# Side-chain swaps in an antibody against a Corynebacterium HNH domain protein

The starting design is an antibody Fv whose heavy chain (HC) and light chain (LC) sit across loops and strands of an HNH domain-containing protein from Corynebacterium. The structures, and every verdict on whether a swap strengthens, weakens or preserves binding, are computed rather than measured.

Target: MGRRKKMPVEVARVVGDRAAGRCEAMVFPVCTGGAEQLHHRKYRSRGGEHTVTNLVFICKACHDWAHAHPKESAEIGLSVHTWQEPGEVPVAYRGRPAVLDDAGGVTYSIMEG

Starting design: VH: QVQLQESGPGLVKPSETLSLTCTVSGFSISDISWHWVRQAPGKGLEWLGVILLKGFTVYNTPFTSRLTISVDTSKNQFSLKLSSVTAADTAVYYCARRDSGGFAHWGQGTLVTVSS VL: EIVLTQSPDFQSVTPKEKVTITCRASQSVGTNLHWYQQKPDQSPKLLIKHASTLLSGIPSRFSGSGSGTDFTLTINSLEAEDAATYYCQQSFRRIKTFGQGTKLEIK

Modelled complex:
Amino acid sequence: MGRRKKMPVEVARVVGDRAAGRCEAMVFPVCTGGAEQLHHRKYRSRGGEHTVTNLVFICKACHDWAHAHPKESAEIGLSVHTWQEPGEVPVAYRGRPAVLDDAGGVTYSIMEG
Amino acid sequence: QVQLQESGPGLVKPSETLSLTCTVSGFSISDISWHWVRQAPGKGLEWLGVILLKGFTVYNTPFTSRLTISVDTSKNQFSLKLSSVTAADTAVYYCARRDSGGFAHWGQGTLVTVSS
Amino acid sequence: EIVLTQSPDFQSVTPKEKVTITCRASQSVGTNLHWYQQKPDQSPKLLIKHASTLLSGIPSRFSGSGSGTDFTLTINSLEAEDAATYYCQQSFRRIKTFGQGTKLEIK
Repeated sequence: MGRRKKMPVEVARVVGDRAAGRCEAMVFPVCTGGAEQLHHRKYRSRGGEHTVTNLVFICKACHDWAHAHPKESAEIGLSVHTWQEPGEVPVAYRGRPAVLDDAGGVTYSIMEG
Repeated sequence: QVQLQESGPGLVKPSETLSLTCTVSGFSISDISWHWVRQAPGKGLEWLGVILLKGFTVYNTPFTSRLTISVDTSKNQFSLKLSSVTAADTAVYYCARRDSGGFAHWGQGTLVTVSS
Repeated sequence: EIVLTQSPDFQSVTPKEKVTITCRASQSVGTNLHWYQQKPDQSPKLLIKHASTLLSGIPSRFSGSGSGTDFTLTINSLEAEDAATYYCQQSFRRIKTFGQGTKLEIK
């Protein structure tokens, strides 16, 4: 049965550990620095799940910015489309493009130039 | 409604480059990530790699020096090149797409034989 | 690399029996584990995603359970058409891996 689940304690712990108290977005110039709110990159209303790759722990200012700027948020991977896998969409992770995994890893992949 | 179809030569000589194309229909290739998986005859499934959005690639460790995955958006295709092949690279090659976590969409597969 | 080890490798089964296939991960994958069925000369078919979520159109005799390192695929009353090879697969890390496969044959 496909019942919706609440935020798993383990997922919240891994995201919290990954953030280490600092905003994971750091949107210039709005960022206030602290990890304050869990942001779903794919919104729950669009089928987004409570997964480590779908969550970033960001300051309120960055969170408000992401909601106010949907096009720019999608360009930098702070939001993702319904047909996308969050772990396969790069995010500007503290100003650097990165791919997240569900183990809490952050990979700064180098693009072939 | 997404359809995936692999194409390319079925026979490749040792030391040459294996080159395959996956043609995608029913969906635009530029907005999603695309995977390659292979299966040697009588063996299990082996994930090769993926091309992500914005040209990021992730390759399985044994293939990092030999594998290139690329996209041609004008043809709605993505491609695999595997250099310096040996008989161990003989396999059925599948293109695949994830949907909500799992590989829900697969091509029909194409056998590539590496033989002199 | 996360290694997935299935058990058994092979099982000969009688129709109507309950069949259990296990998948053990070398490290925790949470619930980010999926099950596939593959019949000869066919592409793999996704049966179960995220350990326990049955895909639309898959018969209810299939079920999955587990989290962390130990996962189980169960076929409650085997039918002849279920003769196939079954694979588990994790997407917990950026490099995806499959189990080695479990082949089910009908006696």

Numbering runs sequentially along each chain. Antibody residues carry HC or LC, and all others belong to the target.

HC S33 and HC H35 hydrogen-bond to E88, while HC R98 forms salt bridges with E85 and E88. HC I32 rests against W83, HC L52 against E88 and V99, and HC F56 across P90, P97, V99 and S109. The light chain meets D102, A103 and T107. This design is our first reference, the running best against which a trial is compared.

## Trial 1: LC R93K

Q: Does the LC R93K variant still hold onto the target as well as before?

A: Yes, it is predicted to hold just as well. In CDR-L3, lysine leans on A103 as arginine does. Both offer a long aliphatic stem with a positive tip, which probably makes them interchangeable here. The reference stays.

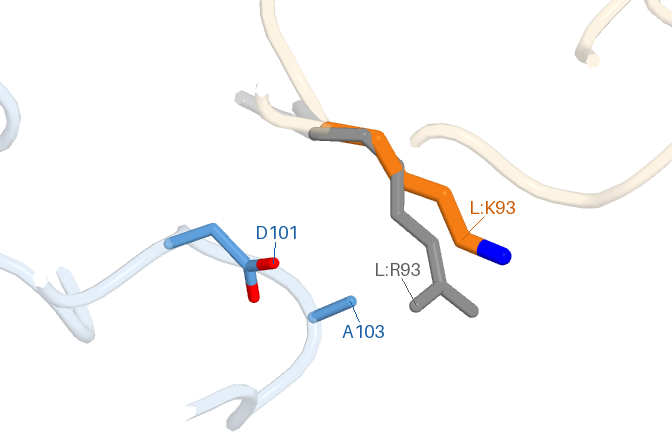
LC R93K, with the old side chain in gray, the new one in orange, and target residues D101 and A103 in blue. Only one of the repeated predictions is pictured each time, with dashes for its possible hydrogen bonds; some don't hold up in repeat predictions, and the text doesn't count them.

## Trial 2: HC D31W

Q: Should HC D31W be considered a gain-of-binding variant?

A: No, it is predicted to lose binding and is set aside. This CDR-H1 position bonds to Q84 through its backbone, with either side chain. Tryptophan adds no steady contact, so the loss may come from replacing a readily hydrated acid with a large ring that finds no partner.

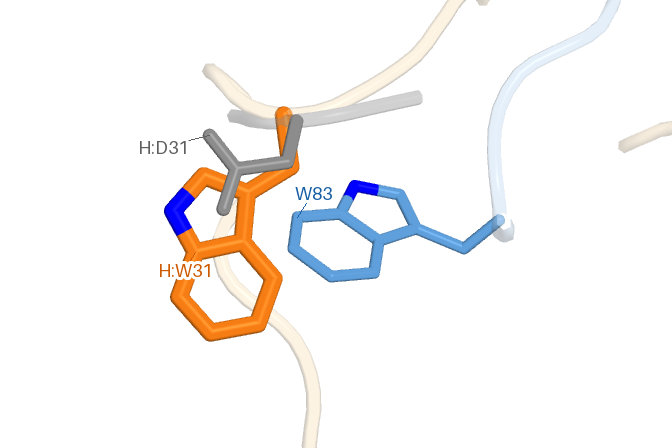
HC D31W beside target W83.

## Trial 3: HC F27V

Q: What would you expect if HC F27V were applied to the binder?

A: Expect roughly unchanged binding. Neither phenylalanine nor valine keeps steady contact with the target from this CDR-H1 position, so removing the ring seems to cost the interface little. The swap is not adopted.

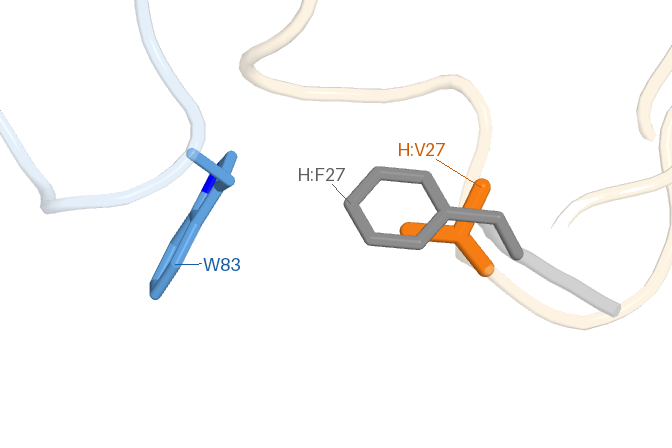
HC F27V with target W83.

## Trial 4: HC F27L + HC G55W

Q: How would you characterise the impact of HC F27L + HC G55W on the bound state?

A: Its computed stability is essentially unaltered. HC L27, like the phenylalanine before it, has no lasting target contact. In CDR-H2, HC G55 only grazes M111, whereas tryptophan lies against P90 and P97. HC L52 also reaches P90, but HC R98 fits less closely against E85. Aromatic rings often pair well with prolines, yet the added contact brings no net gain, and the reference stands.

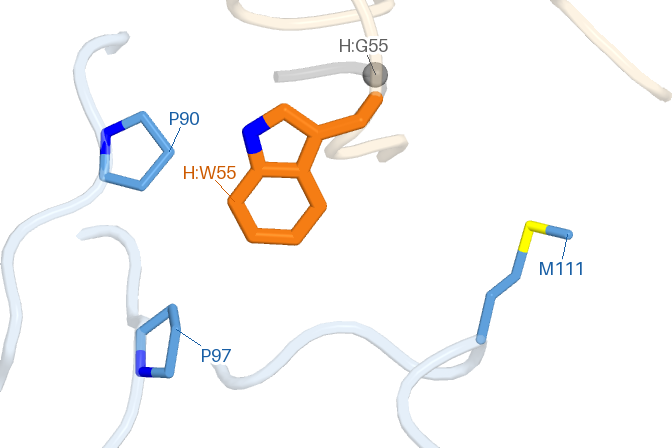
HC G55W with target P90, P97 and M111.

## Trial 5: HC L52D + HC F56V

Q: Please excuse the basic question, but what does HC L52D + HC F56V do to affinity?

A: It sharply reduces predicted affinity, and both swaps are dropped. In the reference, these CDR-H2 residues together cover E88 and the largely nonpolar patch around P90 and V99. The variant cannot be placed on the target with confidence. Aspartate beside E88 plausibly brings repulsion, and valine offers less surface than phenylalanine, but this trial cannot separate their effects.

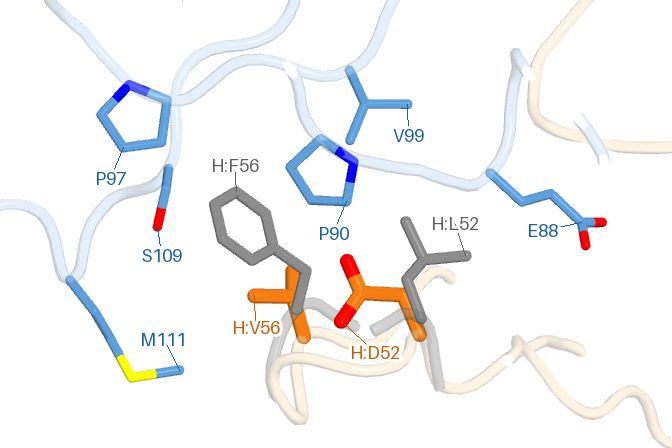
HC L52D + HC F56V with target E88, P90, P97, V99 and S109.

## Trial 6: HC L53W + LC H50K

Q: Would the HC L53W + LC H50K variant bind better or worse than the reference?

A: Neither; the prediction is about the same. HC L53 only brushes Q84 and the stretch from E88 to P90, while tryptophan settles against E75, V89 and P90. In CDR-L2, lysine turns histidine's faint contact with E49 into a salt bridge. HC R97 gains a bond to the W83 backbone, and HC S33 shifts its bond from the backbone of E88 to the side chain. The cost of stripping water from polar groups may offset these gains. Neither swap is kept.

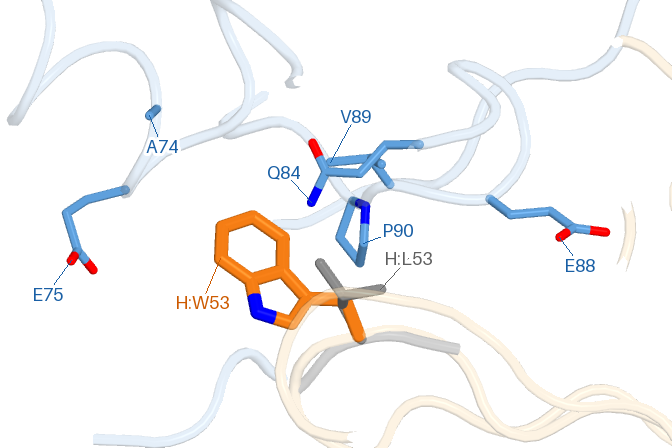
HC L53W with target E75, Q84, E88, V89 and P90.

## Trial 7: HC D31E + LC R94I

Q: Does the HC D31E + LC R94I variant hold onto the target as well as before?

A: Yes, and it is predicted to hold even better. Glutamate, one carbon longer than aspartate, keeps the backbone bond to Q84 and adds a hydrogen bond to W83. In CDR-L3, arginine's contact with T107 gives way to isoleucine against V99, a natural hydrophobic pairing. Either swap or both could explain the gain, which comes even though HC R98 loses its salt bridge and close fit with E85. This variant becomes the reference.

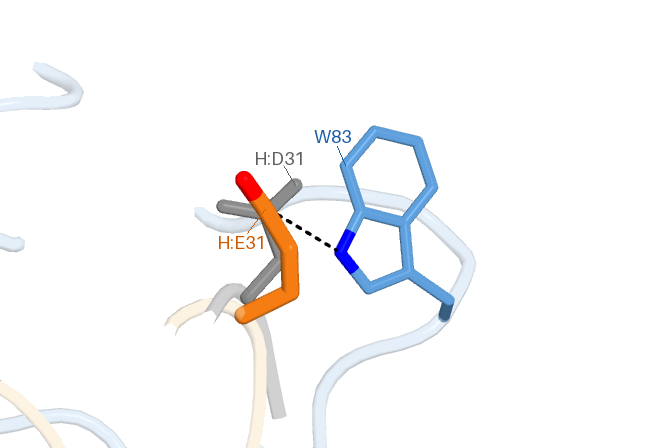
HC D31E beside target W83.

## Trial 8: HC L52R

Q: Should HC L52R count as a gain-of-binding variant?

A: No, it suffers a large loss in predicted binding and is discarded. Leucine fits against E88 and V99, but with arginine no reliable binding arrangement emerges. A positive charge might seem a good match for E88. The likelier reading is that this site needs a compact nonpolar residue, which would also fit the aspartate result in trial 5.

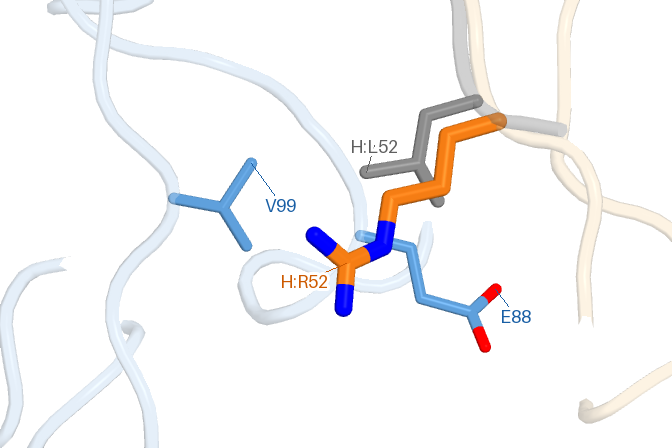
HC L52R with target E88 and V99.

## Trial 9: HC F56G + LC F92D

Q: What would you expect from applying HC F56G + LC F92D?

A: Expect binding to stay roughly where it is. HC F56 now covers P90, V99, Y108 and S109, and glycine leaves only a glancing touch on I110. LC D92 retains phenylalanine's backbone bond and contact with D102, but loses A103 and puts like charges close together. The bond from LC N32 to D102 also goes. The contacts do not explain why this costs so little. The reference is unchanged.

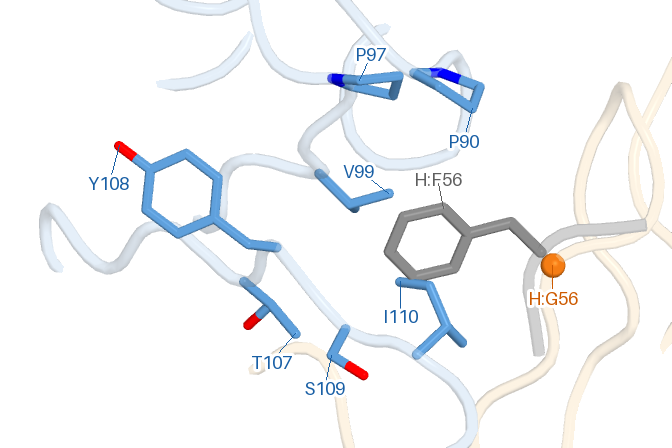
HC F56G with target P90, V99, Y108, S109 and I110.

## Trial 10: HC F56W + HC S100G

Q: How does HC F56W + HC S100G affect the bound state?

A: The modelled bound state is about as stable as before. Tryptophan keeps phenylalanine's partners and adds P97 and A98. In CDR-H3, glycine preserves serine's bond to E85, since that bond uses the antibody backbone. HC R98 recovers its salt bridge with E85 and HC R97 bonds to the W83 backbone, while LC I94 loses V99. The changes may simply balance, and neither swap goes forward.

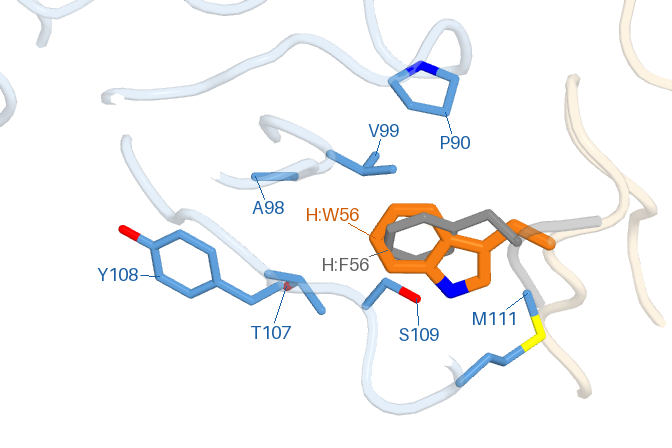
HC F56W with target P90, A98, V99, Y108 and S109.

## Trial 11: HC S33K + HC L52S

Q: Another basic question: what does HC S33K + HC L52S do to affinity?

A: It greatly reduces computed affinity, so the reference remains. HC K33 still touches E88 but lacks serine's bond to its backbone. HC S52 gives up leucine's hold on E88 and V99 and merely skims P90. The bonds from HC E31 to W83 and Q84, and from HC H35 to E88, disappear.

New contacts from HC T57, HC V58 and HC Y59 around T107 and I110 suggest that the antibody has shifted. Losing the leucine again accompanies a large drop, although lysine may share responsibility.

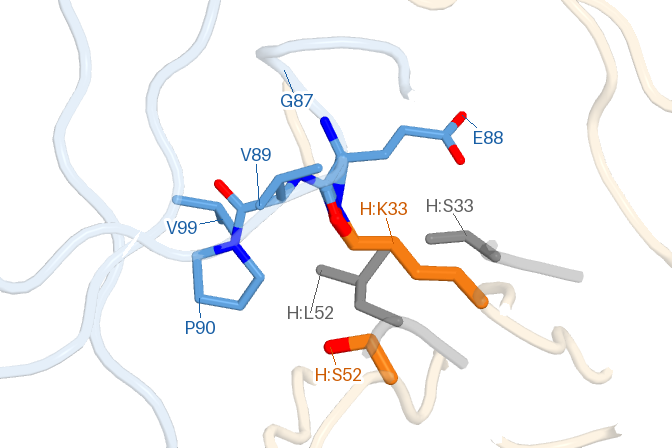
HC S33K + HC L52S with target E88, P90 and V99.

## Trial 12: HC F56Y

Q: Would the HC F56Y variant bind better or worse than the reference?

A: Neither; predicted binding is about the same, and phenylalanine stays. Tyrosine keeps P90 and S109 while exchanging V99 and Y108 for P97, I110 and M111. Nearby, HC L52 reaches P90 and HC K54 forms a salt bridge with E75. Together with trials 9 and 10, this suggests a permissive position despite its broad footprint.

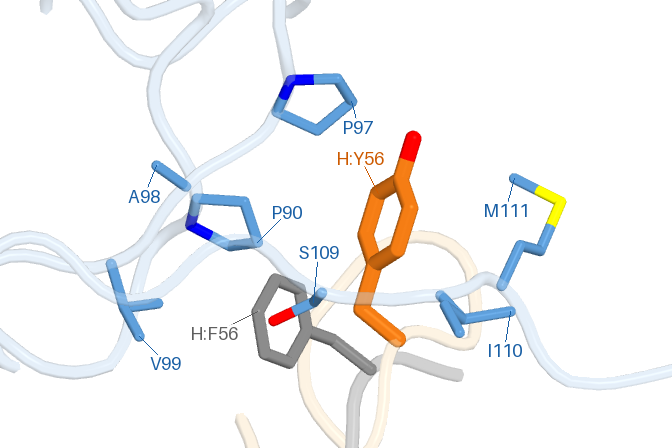
HC F56Y with target P90, P97, V99, S109, I110 and M111.

## Trial 13: HC R97V + LC R93W

Q: Does the HC R97V + LC R93W variant hold onto the target as well as before?

A: No, it is predicted to hold less well and is left behind. In CDR-H3, valine loses arginine's marginal contact with W83. LC R93 rests on A103, whereas tryptophan only grazes D101 and A103. A flexible stem may suit that spot better than a rigid ring, as lysine's tolerance suggests. Removing positive charges near an acidic surface could also matter, and neither swap is tested alone.

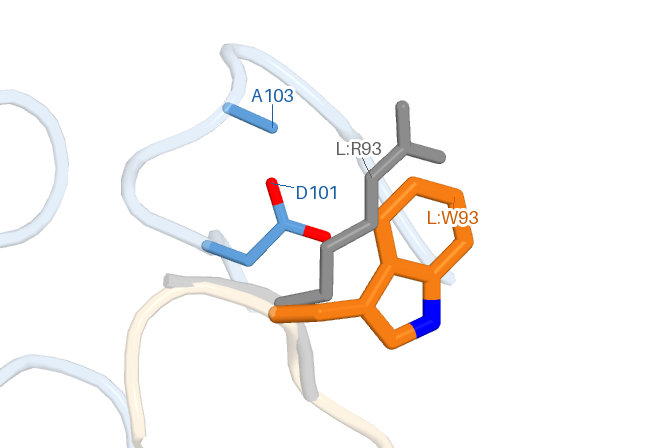
LC R93W with target D101 and A103.

## Trial 14: HC L53P

Q: Should HC L53P be considered a gain-of-binding variant?

A: Yes, it gains predicted binding and becomes the reference. Leucine only brushes Q84, E88 and P90, while proline nestles against P90. HC L52 also reaches P90, and HC S33 moves its bond from the backbone of E88 to the side chain. Tryptophan in trial 6 also contacts P90, with the same bond shift and no net benefit, so proline's advantage may lie in restraining CDR-H2 in a suitable shape.

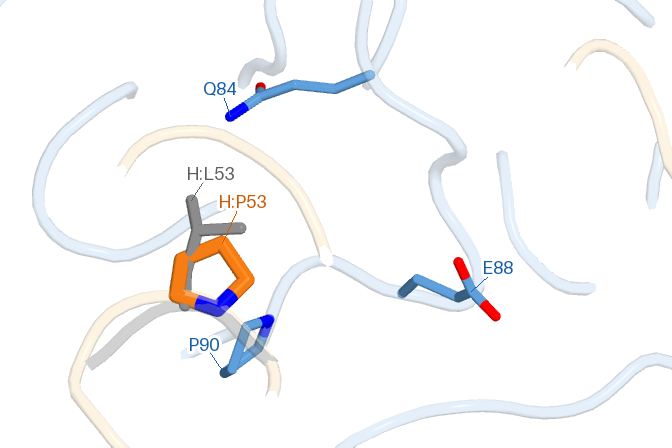
HC L53P with target Q84, E88 and P90.

## Trial 15: LC F92H

Q: What would you expect if LC F92H were applied to the reference?

A: Expect stronger binding, probably. Histidine keeps phenylalanine's close fit against D102 and A103, and its backbone-to-backbone hydrogen bonding extends from D102 to include A103. A smaller, more polar ring may let CDR-L3 sit closer to this acidic loop, without the like charge that aspartate brings in trial 9. The swap is kept.

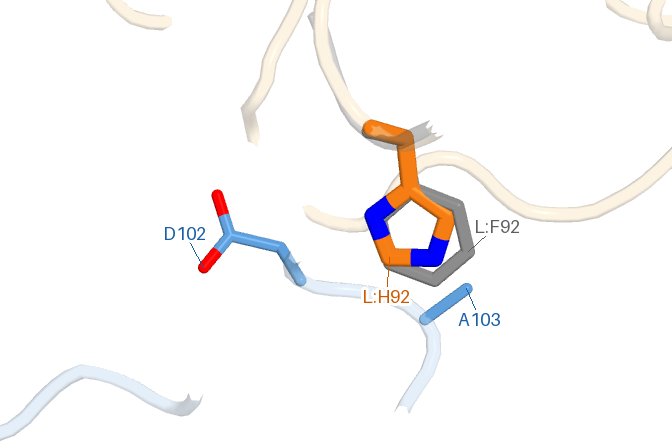
LC F92H with target D102 and A103.

## HC D31E + HC L53P + LC F92H + LC R94I

The best design overall combines these swaps. It is predicted to bind far better than the start, with a confidently modelled interface.

Final design: VH: QVQLQESGPGLVKPSETLSLTCTVSGFSISEISWHWVRQAPGKGLEWLGVILPKGFTVYNTPFTSRLTISVDTSKNQFSLKLSSVTAADTAVYYCARRDSGGFAHWGQGTLVTVSS VL: EIVLTQSPDFQSVTPKEKVTITCRASQSVGTNLHWYQQKPDQSPKLLIKHASTLLSGIPSRFSGSGSGTDFTLTINSLEAEDAATYYCQQSHRIIKTFGQGTKLEIK

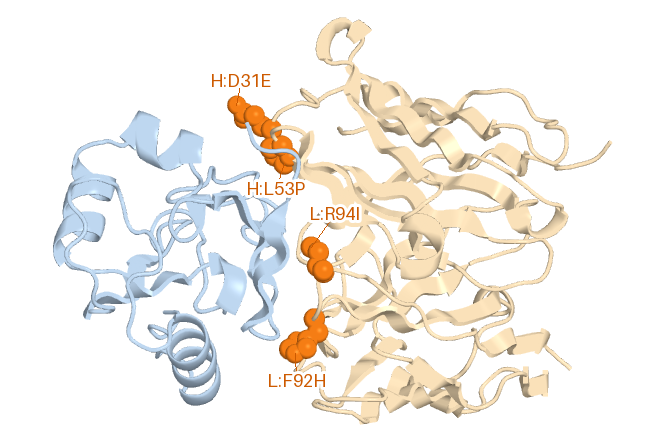
The whole final complex, with the target in pale blue, the binder in pale orange, and side chains that differ from the start as orange spheres.

## What this target wants from a binder

The predictions favour a compact hydrophobic residue at HC position 52, where leucine meets E88, P90 and V99. Every variant with a charged or small polar replacement fares far worse, although only arginine is tested alone. Around E88, the favoured designs keep hydrogen bonds from HC S33 and HC H35 and a salt bridge from HC R98.

Proline at HC position 53, against P90, and histidine at LC position 92, along D102 and A103, each improve predicted binding. HC E31 bonding to W83 and LC I94 touching V99 are favoured as a pair. At LC position 93, either arginine or lysine serves.

The predictions argue against replacing HC L52, disrupting the bonds around E88, putting tryptophan at HC position 31, or combining HC R97V + LC R93W. HC positions 27 and 56 appear tolerant. Extra bulk alone seems to offer little: no trial that introduces tryptophan improves predicted binding, even when the ring covers more of the target.